The target is an ArsR/SmtB family metalloregulator transcription factor from an Omnitrophica bacterium.

Target sequence: MELKRLRQILKALGDDTRLRIINLLKTRRLTVKEIHSALKISQPAASKHLITLRLLKIVNDKREGNFIYYSLSKDPEIEKIISFIFEEFKNLPAFVNDREKLGFAPLR

Starting binder: SDEVVKELAEIAKDPDNENRIDDVFDVLEKHYGGGDESMGKIMEAAFRSAEELDKELSGYSDELKEIIIKAVAMVFKNYGEEEKAEELLELLQ

Modelled complex:
């Protein structure tokens, strides 16, 4: 990985909404509708953040019928970065709240 | 208009501008409204193909289309997607 790409990834991760999107995508692949509804942001706003994540290849998309599904990249370097951040911080209240809106919240 | 073209041309000059796509759509929003929604549709079309981007831009003047296509292609190039950038630039034959 080149230094410019690492800087671009770190800049992208320095955004509350993009971190919340990545947290949701750790559970399963999601459509834009599922993401914007869970985060309570507009669909254009979610799409804009997903464009940045897609340009950096942090997420991939796959069209299935009339829907586009987003998933986290399987690139080992991206997986290591995401795991490093979310293994330690997965229980931040914002992340827990967002997962609860998708129905994947721990019941305790 | 000439002001929009001038502003977009200044953005396109900086090869190191990592936020170029945001700057382009900030200019479009300033002059035409609907920036985030327009950006989303333009970029989704560009990800699909040059043909889809051309269709999405059908409501823009030819001058503005050229500038948007150049700006979008430079964004892809900045993120290492050089083949995609070349595909989009073919619209400007």
């Amino acid at each position: 990985m080149e230094l410019k790409r690492l800087r671009q990834i770190l800049k992208a991760l320095g955004d509350d909404t993009r971190l919340r999107i990545i947290n949701l995508l750790k559970t399963r692949r999601l459509t834009v509708k599922e993401i914007h509804s869970a985060l309570k942001i507009s669909q254009p706003a979610a799409s804009k953040h997903l464009i940045t994540l897609r340009l950096l290849k942090i997420v991939n998309d796959k069209r299935e019928g009339n829907f586009i599904y987003y998933s986290l990249s399987k690139d080992p370097e991206i997986e290591k970065i995401i795991s490093f951040i979310f293994e330690e911080f997965k229980n931040l209240p914002a992340f827990v709240n967002d997962r609860e809106k998708l129905g994947f919240a721990p019941l305790r | 208009s000439d002001e929009v073209v001038k502003e977009l041309a200044e953005i396109a000059k900086d090869p190191d501008n990592e936020n170029r796509i945001d700057d382009v759509f900030d200019v479009l929003e300033k002059h035409y409204g609907g920036g985030d929604e327009s950006m989303g549709k333009i970029m989704e079309a560009a990800f699909r193909s040059a043909e889809e981007l051309d269709k999405e831009l059908s409501g823009y003047s030819d001058e503005l289309k050229e500038i948007i296509i150049k700006a979008v292609a430079m964004v892809f190039k900045n993120y290492g997607e050089e083949e995609k950038a070349e595909e989009l630039l073919e619209l400007l034959q």

Every structure described here, and every gain, loss or tie in binding, is a computational estimate rather than a measurement.

The first mutant is V75D, in binder helix 5, where the valine rests against target L55. Applied to the starting design, it is predicted to disfavor binding strongly. No reliable pose emerges, probably because a carboxylate is costly to bury beside a leucine. The starting design remains the parent, the best design so far, on which each mutant is built.

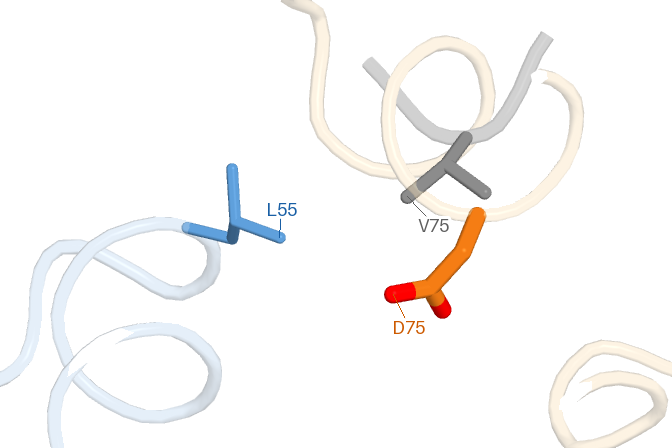
V75D beside target L55, with the old side chain gray, the new one orange and target residues blue. The close-ups each come from a single predicted structure, whose polar contacts are dashed; only those that persist from model to model count as bonds in the text.

P15N/E18D alters a binder loop, where P15 has no steady partner and E18 forms salt bridges with target R7 and K11. The predicted outcome is a gain of affinity, making this the new parent. N15 stays free, while D18 keeps both bridges and also packs against target Q8 and K11, although V75 slips off target L55. The shorter acid may fit more snugly, but neither change is tested alone.

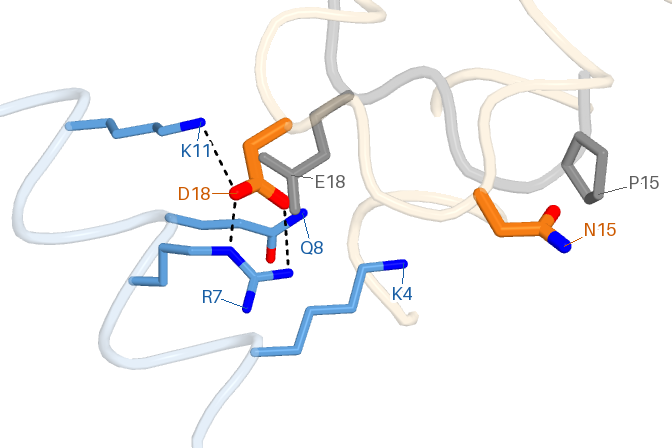
E18D and P15N near target K4, R7, Q8 and K11.

N19F/G40L/E44N changes a loop residue with no steady contact and two positions in helix 3. G40 only grazes target I51, and E44 pairs with target R54 but lies near the like charge of target D61. The set is computed to enhance affinity and is carried forward. F19 finds no lasting partner, L40 lies across target P44, S47, K48 and I51, and N44 hydrogen-bonds to R54. Filling the space at 40 and relieving repulsion at 44 could both contribute.

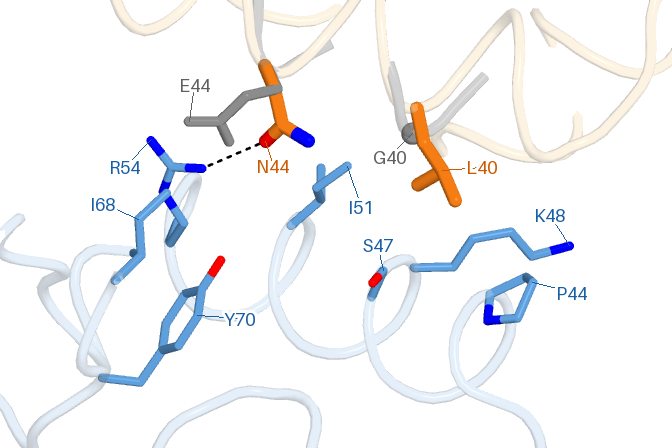
G40L and E44N with target P44, S47, K48, I51, R54, I68 and Y70.

F47W/N78D replaces a helix 3 ring that covers target I51, R54 and L55, and a helix 5 asparagine that hydrogen-bonds to target K4 and Q8. With both in place, the binder is expected to hold the target more loosely. D78 gains a salt bridge to K4, but W47 loses I51, and binder V75 leaves L55. The indole may be too bulky, though the aspartate could share the blame.

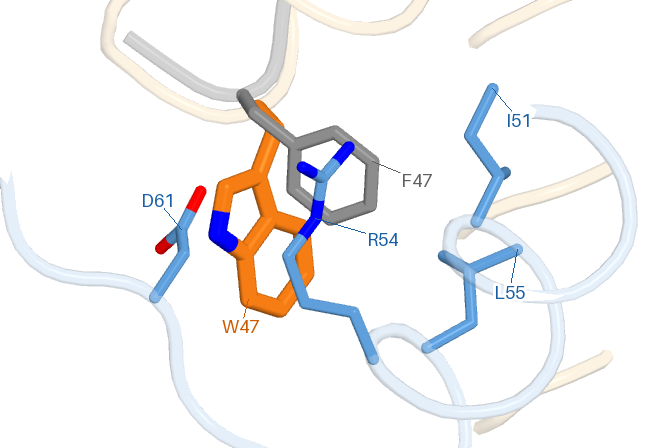
F47W with target I51, R54, L55 and D61.

N17Q/L40F/F47Y changes loop residue N17, which makes a backbone hydrogen bond with target K11, along with L40 and F47, which both touch target I51. The calculations indicate that it strongly disfavors complex formation. Q17 turns to target R7, F40 keeps the leucine's partners, and Y47 retains only target R54. These contacts do not single out a cause.

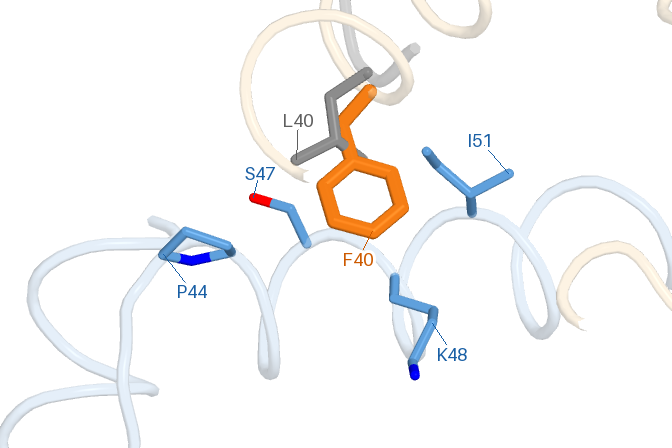
L40F with target P44, S47, K48 and I51.

D36F/N78I removes a helix 3 salt bridge to target K48 and the asparagine bonded to target K4 and Q8. This mutant is predicted to engage the target far less tightly than the parent. F36 lies against target P44 and K48, while I78 scarcely reaches its old partners. Nonpolar contact seems a poor substitute for these polar bonds.

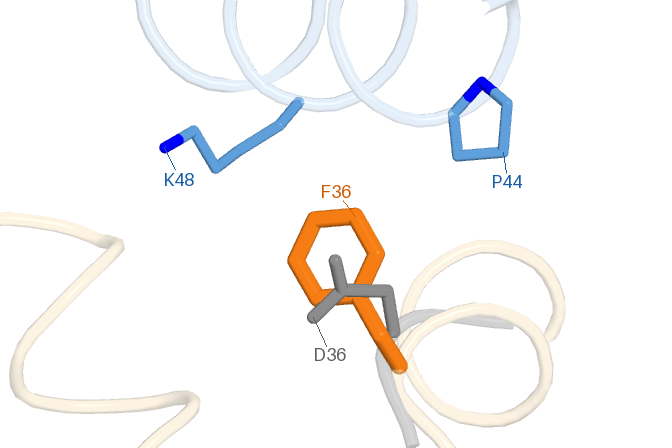
D36F with target P44 and K48.

In N15E/I21K/R48I, N15 brushes target R7, I21 in helix 2 brushes target I51 and T52, and R48 sits near the like charge of target R63. Applied to the parent, the changes are predicted to disfavor binding. E15 remains peripheral, I48 has no steady contact, and K21 packs along target I51, T52 and L55, hydrogen-bonding to T52. However, binder D22 loses its bridge to target K48, and V75 and Y79 each lose a contact, so the lysine may be displacing useful neighbors.

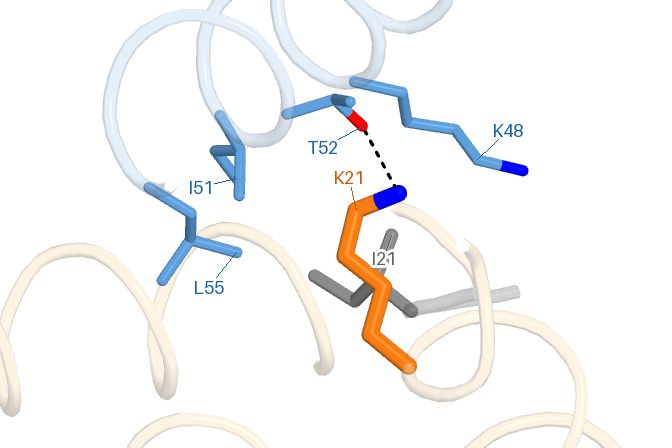
I21K with target K48, I51, T52 and L55.

D22K/F76L changes the helix 2 aspartate paired with target K48 and a helix 5 ring resting on target L55. The computed result is a large loss of affinity, with no dependable pose. Setting lysine against lysine is a likely cause, though the smaller side chain at 76 may also matter.

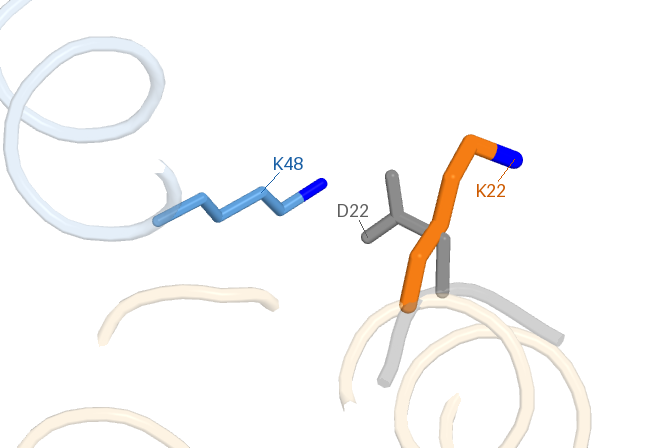
D22K beside target K48.

F47I changes only the ring spanning target I51, R54 and L55. It is predicted to reduce affinity. I47 keeps all three partners, but binder L40 loses I51 and V75 loses L55. A branched side chain may support the surrounding packing less well than a flat ring.

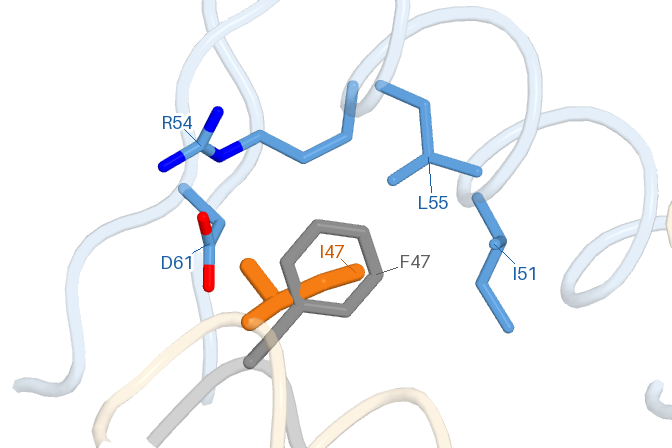
F47I with target I51, R54, L55 and D61.

F47Y/K55E changes the same ring together with the binder's K55, a helix 4 residue without steady target contact. The modelled binder holds the target about as before, and the parent is retained. Y47 touches only target R54, binder I21 picks up target I51, and E55 stays free. Tyrosine therefore looks tolerable, which casts suspicion on its companions in N17Q/L40F/F47Y.

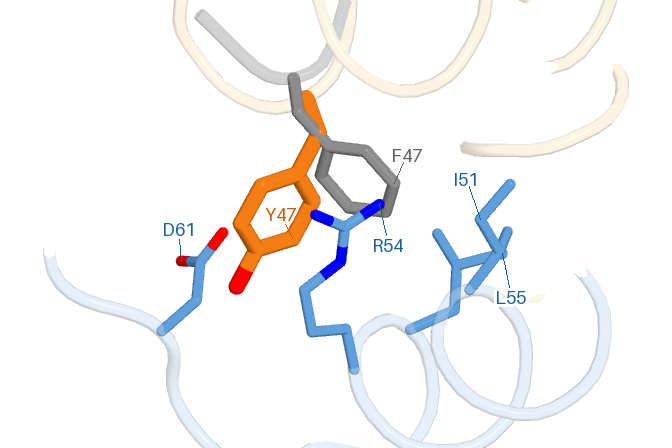
F47Y with target I51, R54, L55 and D61.

D18T replaces the loop acid that packs on target Q8 and bridges to target K11. The calculations indicate that it disfavors the complex. T18 hardly reaches K11, suggesting that this basic patch needs a negative charge opposite it.

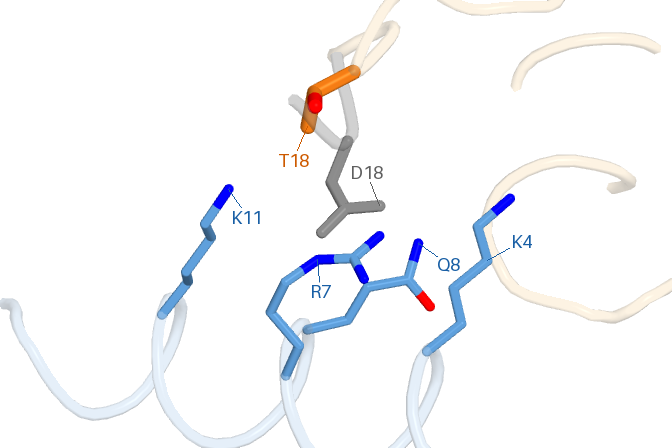
D18T with target K4, R7, Q8 and K11.

N44S shortens the side chain that hydrogen-bonds to target R54. The resulting binder is expected to engage the target less tightly than the parent. S44 makes no steady contact, presumably because serine is too short to reach the arginine.

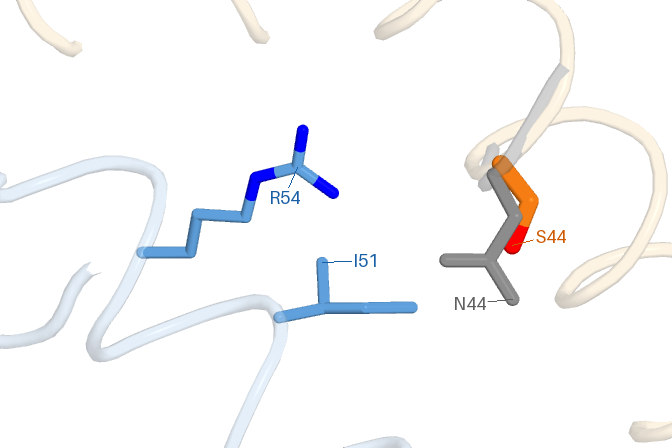
N44S with target I51 and R54.

D22E/Y79R lengthens the acid facing target K48 and replaces the helix 5 tyrosine lying on target Q8, L55 and L56. Applied to the parent, it is predicted to disfavor binding strongly, and the complex cannot be placed with confidence. Since E22 keeps its charge, arginine against two leucines is the likelier problem, though that is not isolated.

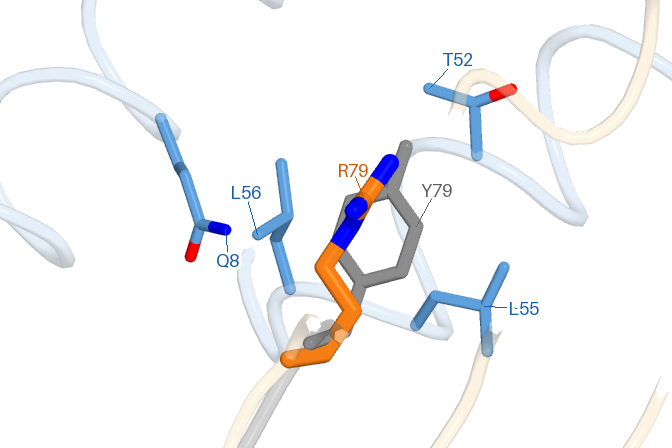
Y79R with target Q8, T52, L55 and L56.

Y79I/E81P changes that tyrosine along with the loop glutamate paired with target K57. The predicted outcome is a large loss of affinity, again without a credible pose. Losing the ring, losing the salt bridge and constraining the loop with proline could each be responsible.

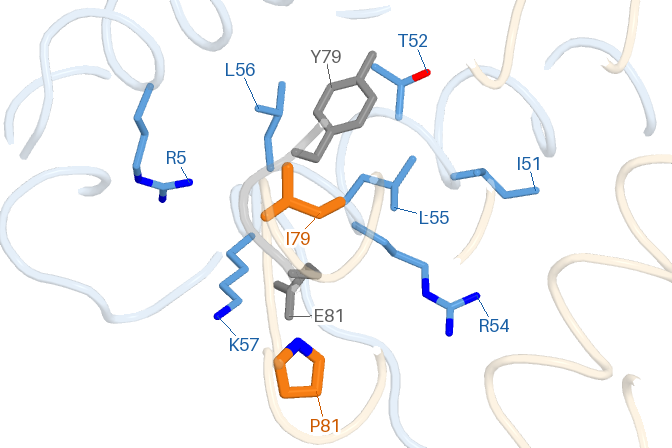
Y79I and E81P, laid onto the parent's pose, with target R5, I51, T52, R54, L55, L56 and K57.

L40N puts an amide where leucine lies across target P44, S47, K48 and I51. It is computed to enhance affinity and becomes the parent. N40 still packs on the latter three and now hydrogen-bonds to the backbone of P44. Binder M43 also reaches target L55, and binder R48 is no longer close to target R63. The site appears to suit a compact side chain that can both pack and satisfy a backbone polar group.

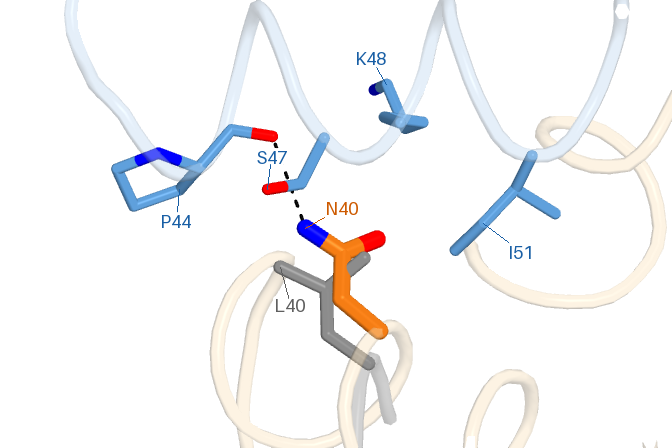
L40N with target P44, S47, K48 and I51.

I21L/F47Y changes an isoleucine that only skims target I51, T52 and L55, and the ring covering target I51, R54 and L55. With both in place, the binder is predicted to bind more tightly, and both are kept. L21 settles on I51 while Y47 rests on R54 alone. Binder F25 now meets target K48, and D18 gains a hydrogen bond to target Q8 while giving up its bridge to R7. Leucine may cover what tyrosine vacates, but their contributions are not separated.

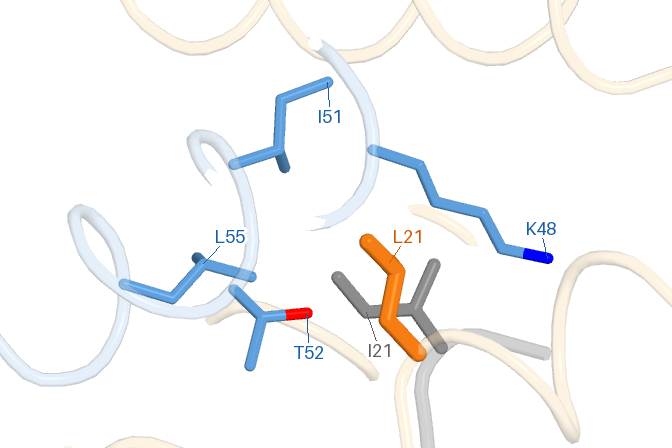
I21L with target K48, I51, T52 and L55.

Y47A/Y79F removes the ring on target R54 and the hydroxyl of the tyrosine on target Q8, L55 and L56. The calculations indicate that this strongly disfavors complex formation, leaving no trustworthy pose. Alanine probably leaves a gap, although the hydroxyl at 79 may matter too.

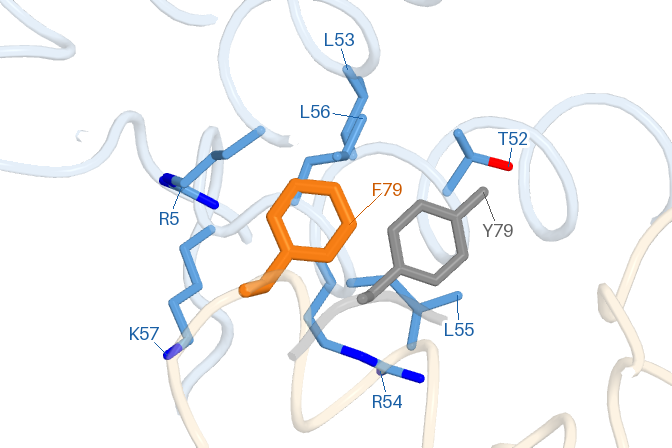
Y79F, laid onto the parent's pose, with target R5, T52, L53, R54, L55, L56 and K57.

Y47I/R48K replaces the tyrosine on target R54 and the arginine that is once more near target R63. This mutant is expected to engage the target less tightly than the parent. I47 touches target R54 and L55, and K48 leaves the like-charge pairing in place. As with F47I, isoleucine seems a poorer fit than a ring despite its contacts.

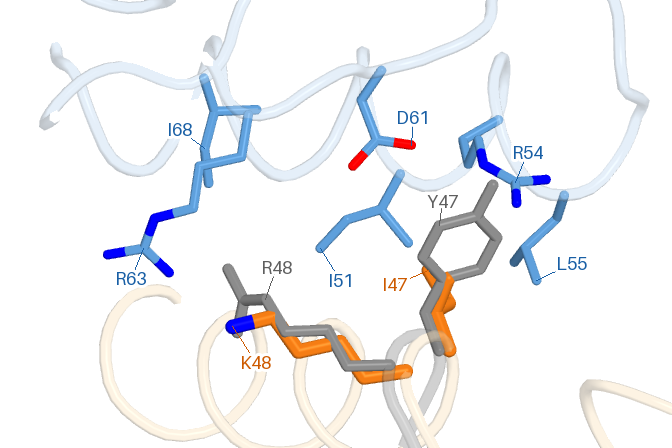
Y47I and R48K with target I51, R54, L55, D61, R63 and I68.

The best design overall carries P15N/E18D/N19F/I21L/G40N/E44N/F47Y. It has a confidently modelled interface and is predicted to bind far better than the starting design.

Final binder: SDEVVKELAEIAKDNDNDFRLDDVFDVLEKHYGGGDESMNKIMNAAYRSAEELDKELSGYSDELKEIIIKAVAMVFKNYGEEEKAEELLELLQ

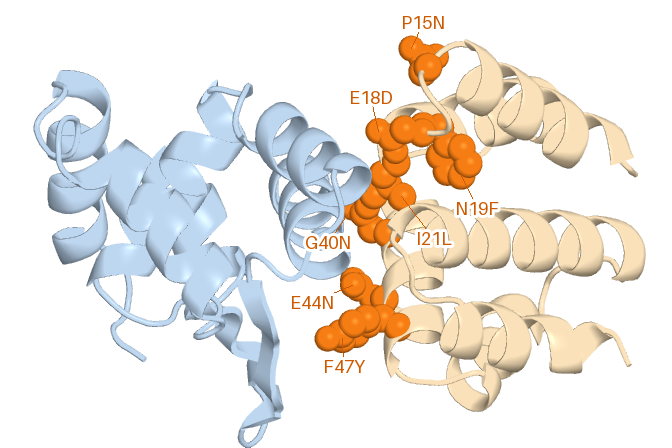
The final complex, with the target pale blue, the binder pale orange and the side chains that differ from the start as orange spheres.

The predictions favor nonpolar cover for target I51, L55 and L56, supplied by binder L21, M43, V75, F76 and Y79, with tyrosine or phenylalanine at 47 against target R54. Around this patch they favor acids facing the target's lysines: binder D18 at K11, D22 and D36 at K48, and E81 at K57. Asparagine suits binder positions 40, 44 and 78, where it hydrogen-bonds to the target's P44 backbone, R54, and K4 and Q8, respectively.

The clearest things to avoid, each predicted to weaken binding on its own, are aspartate at 75, threonine at 18, serine at 44 and isoleucine at 47. The predictions also argue against replacing D22, D36, N78, Y79 or E81, though that evidence comes only from combined changes.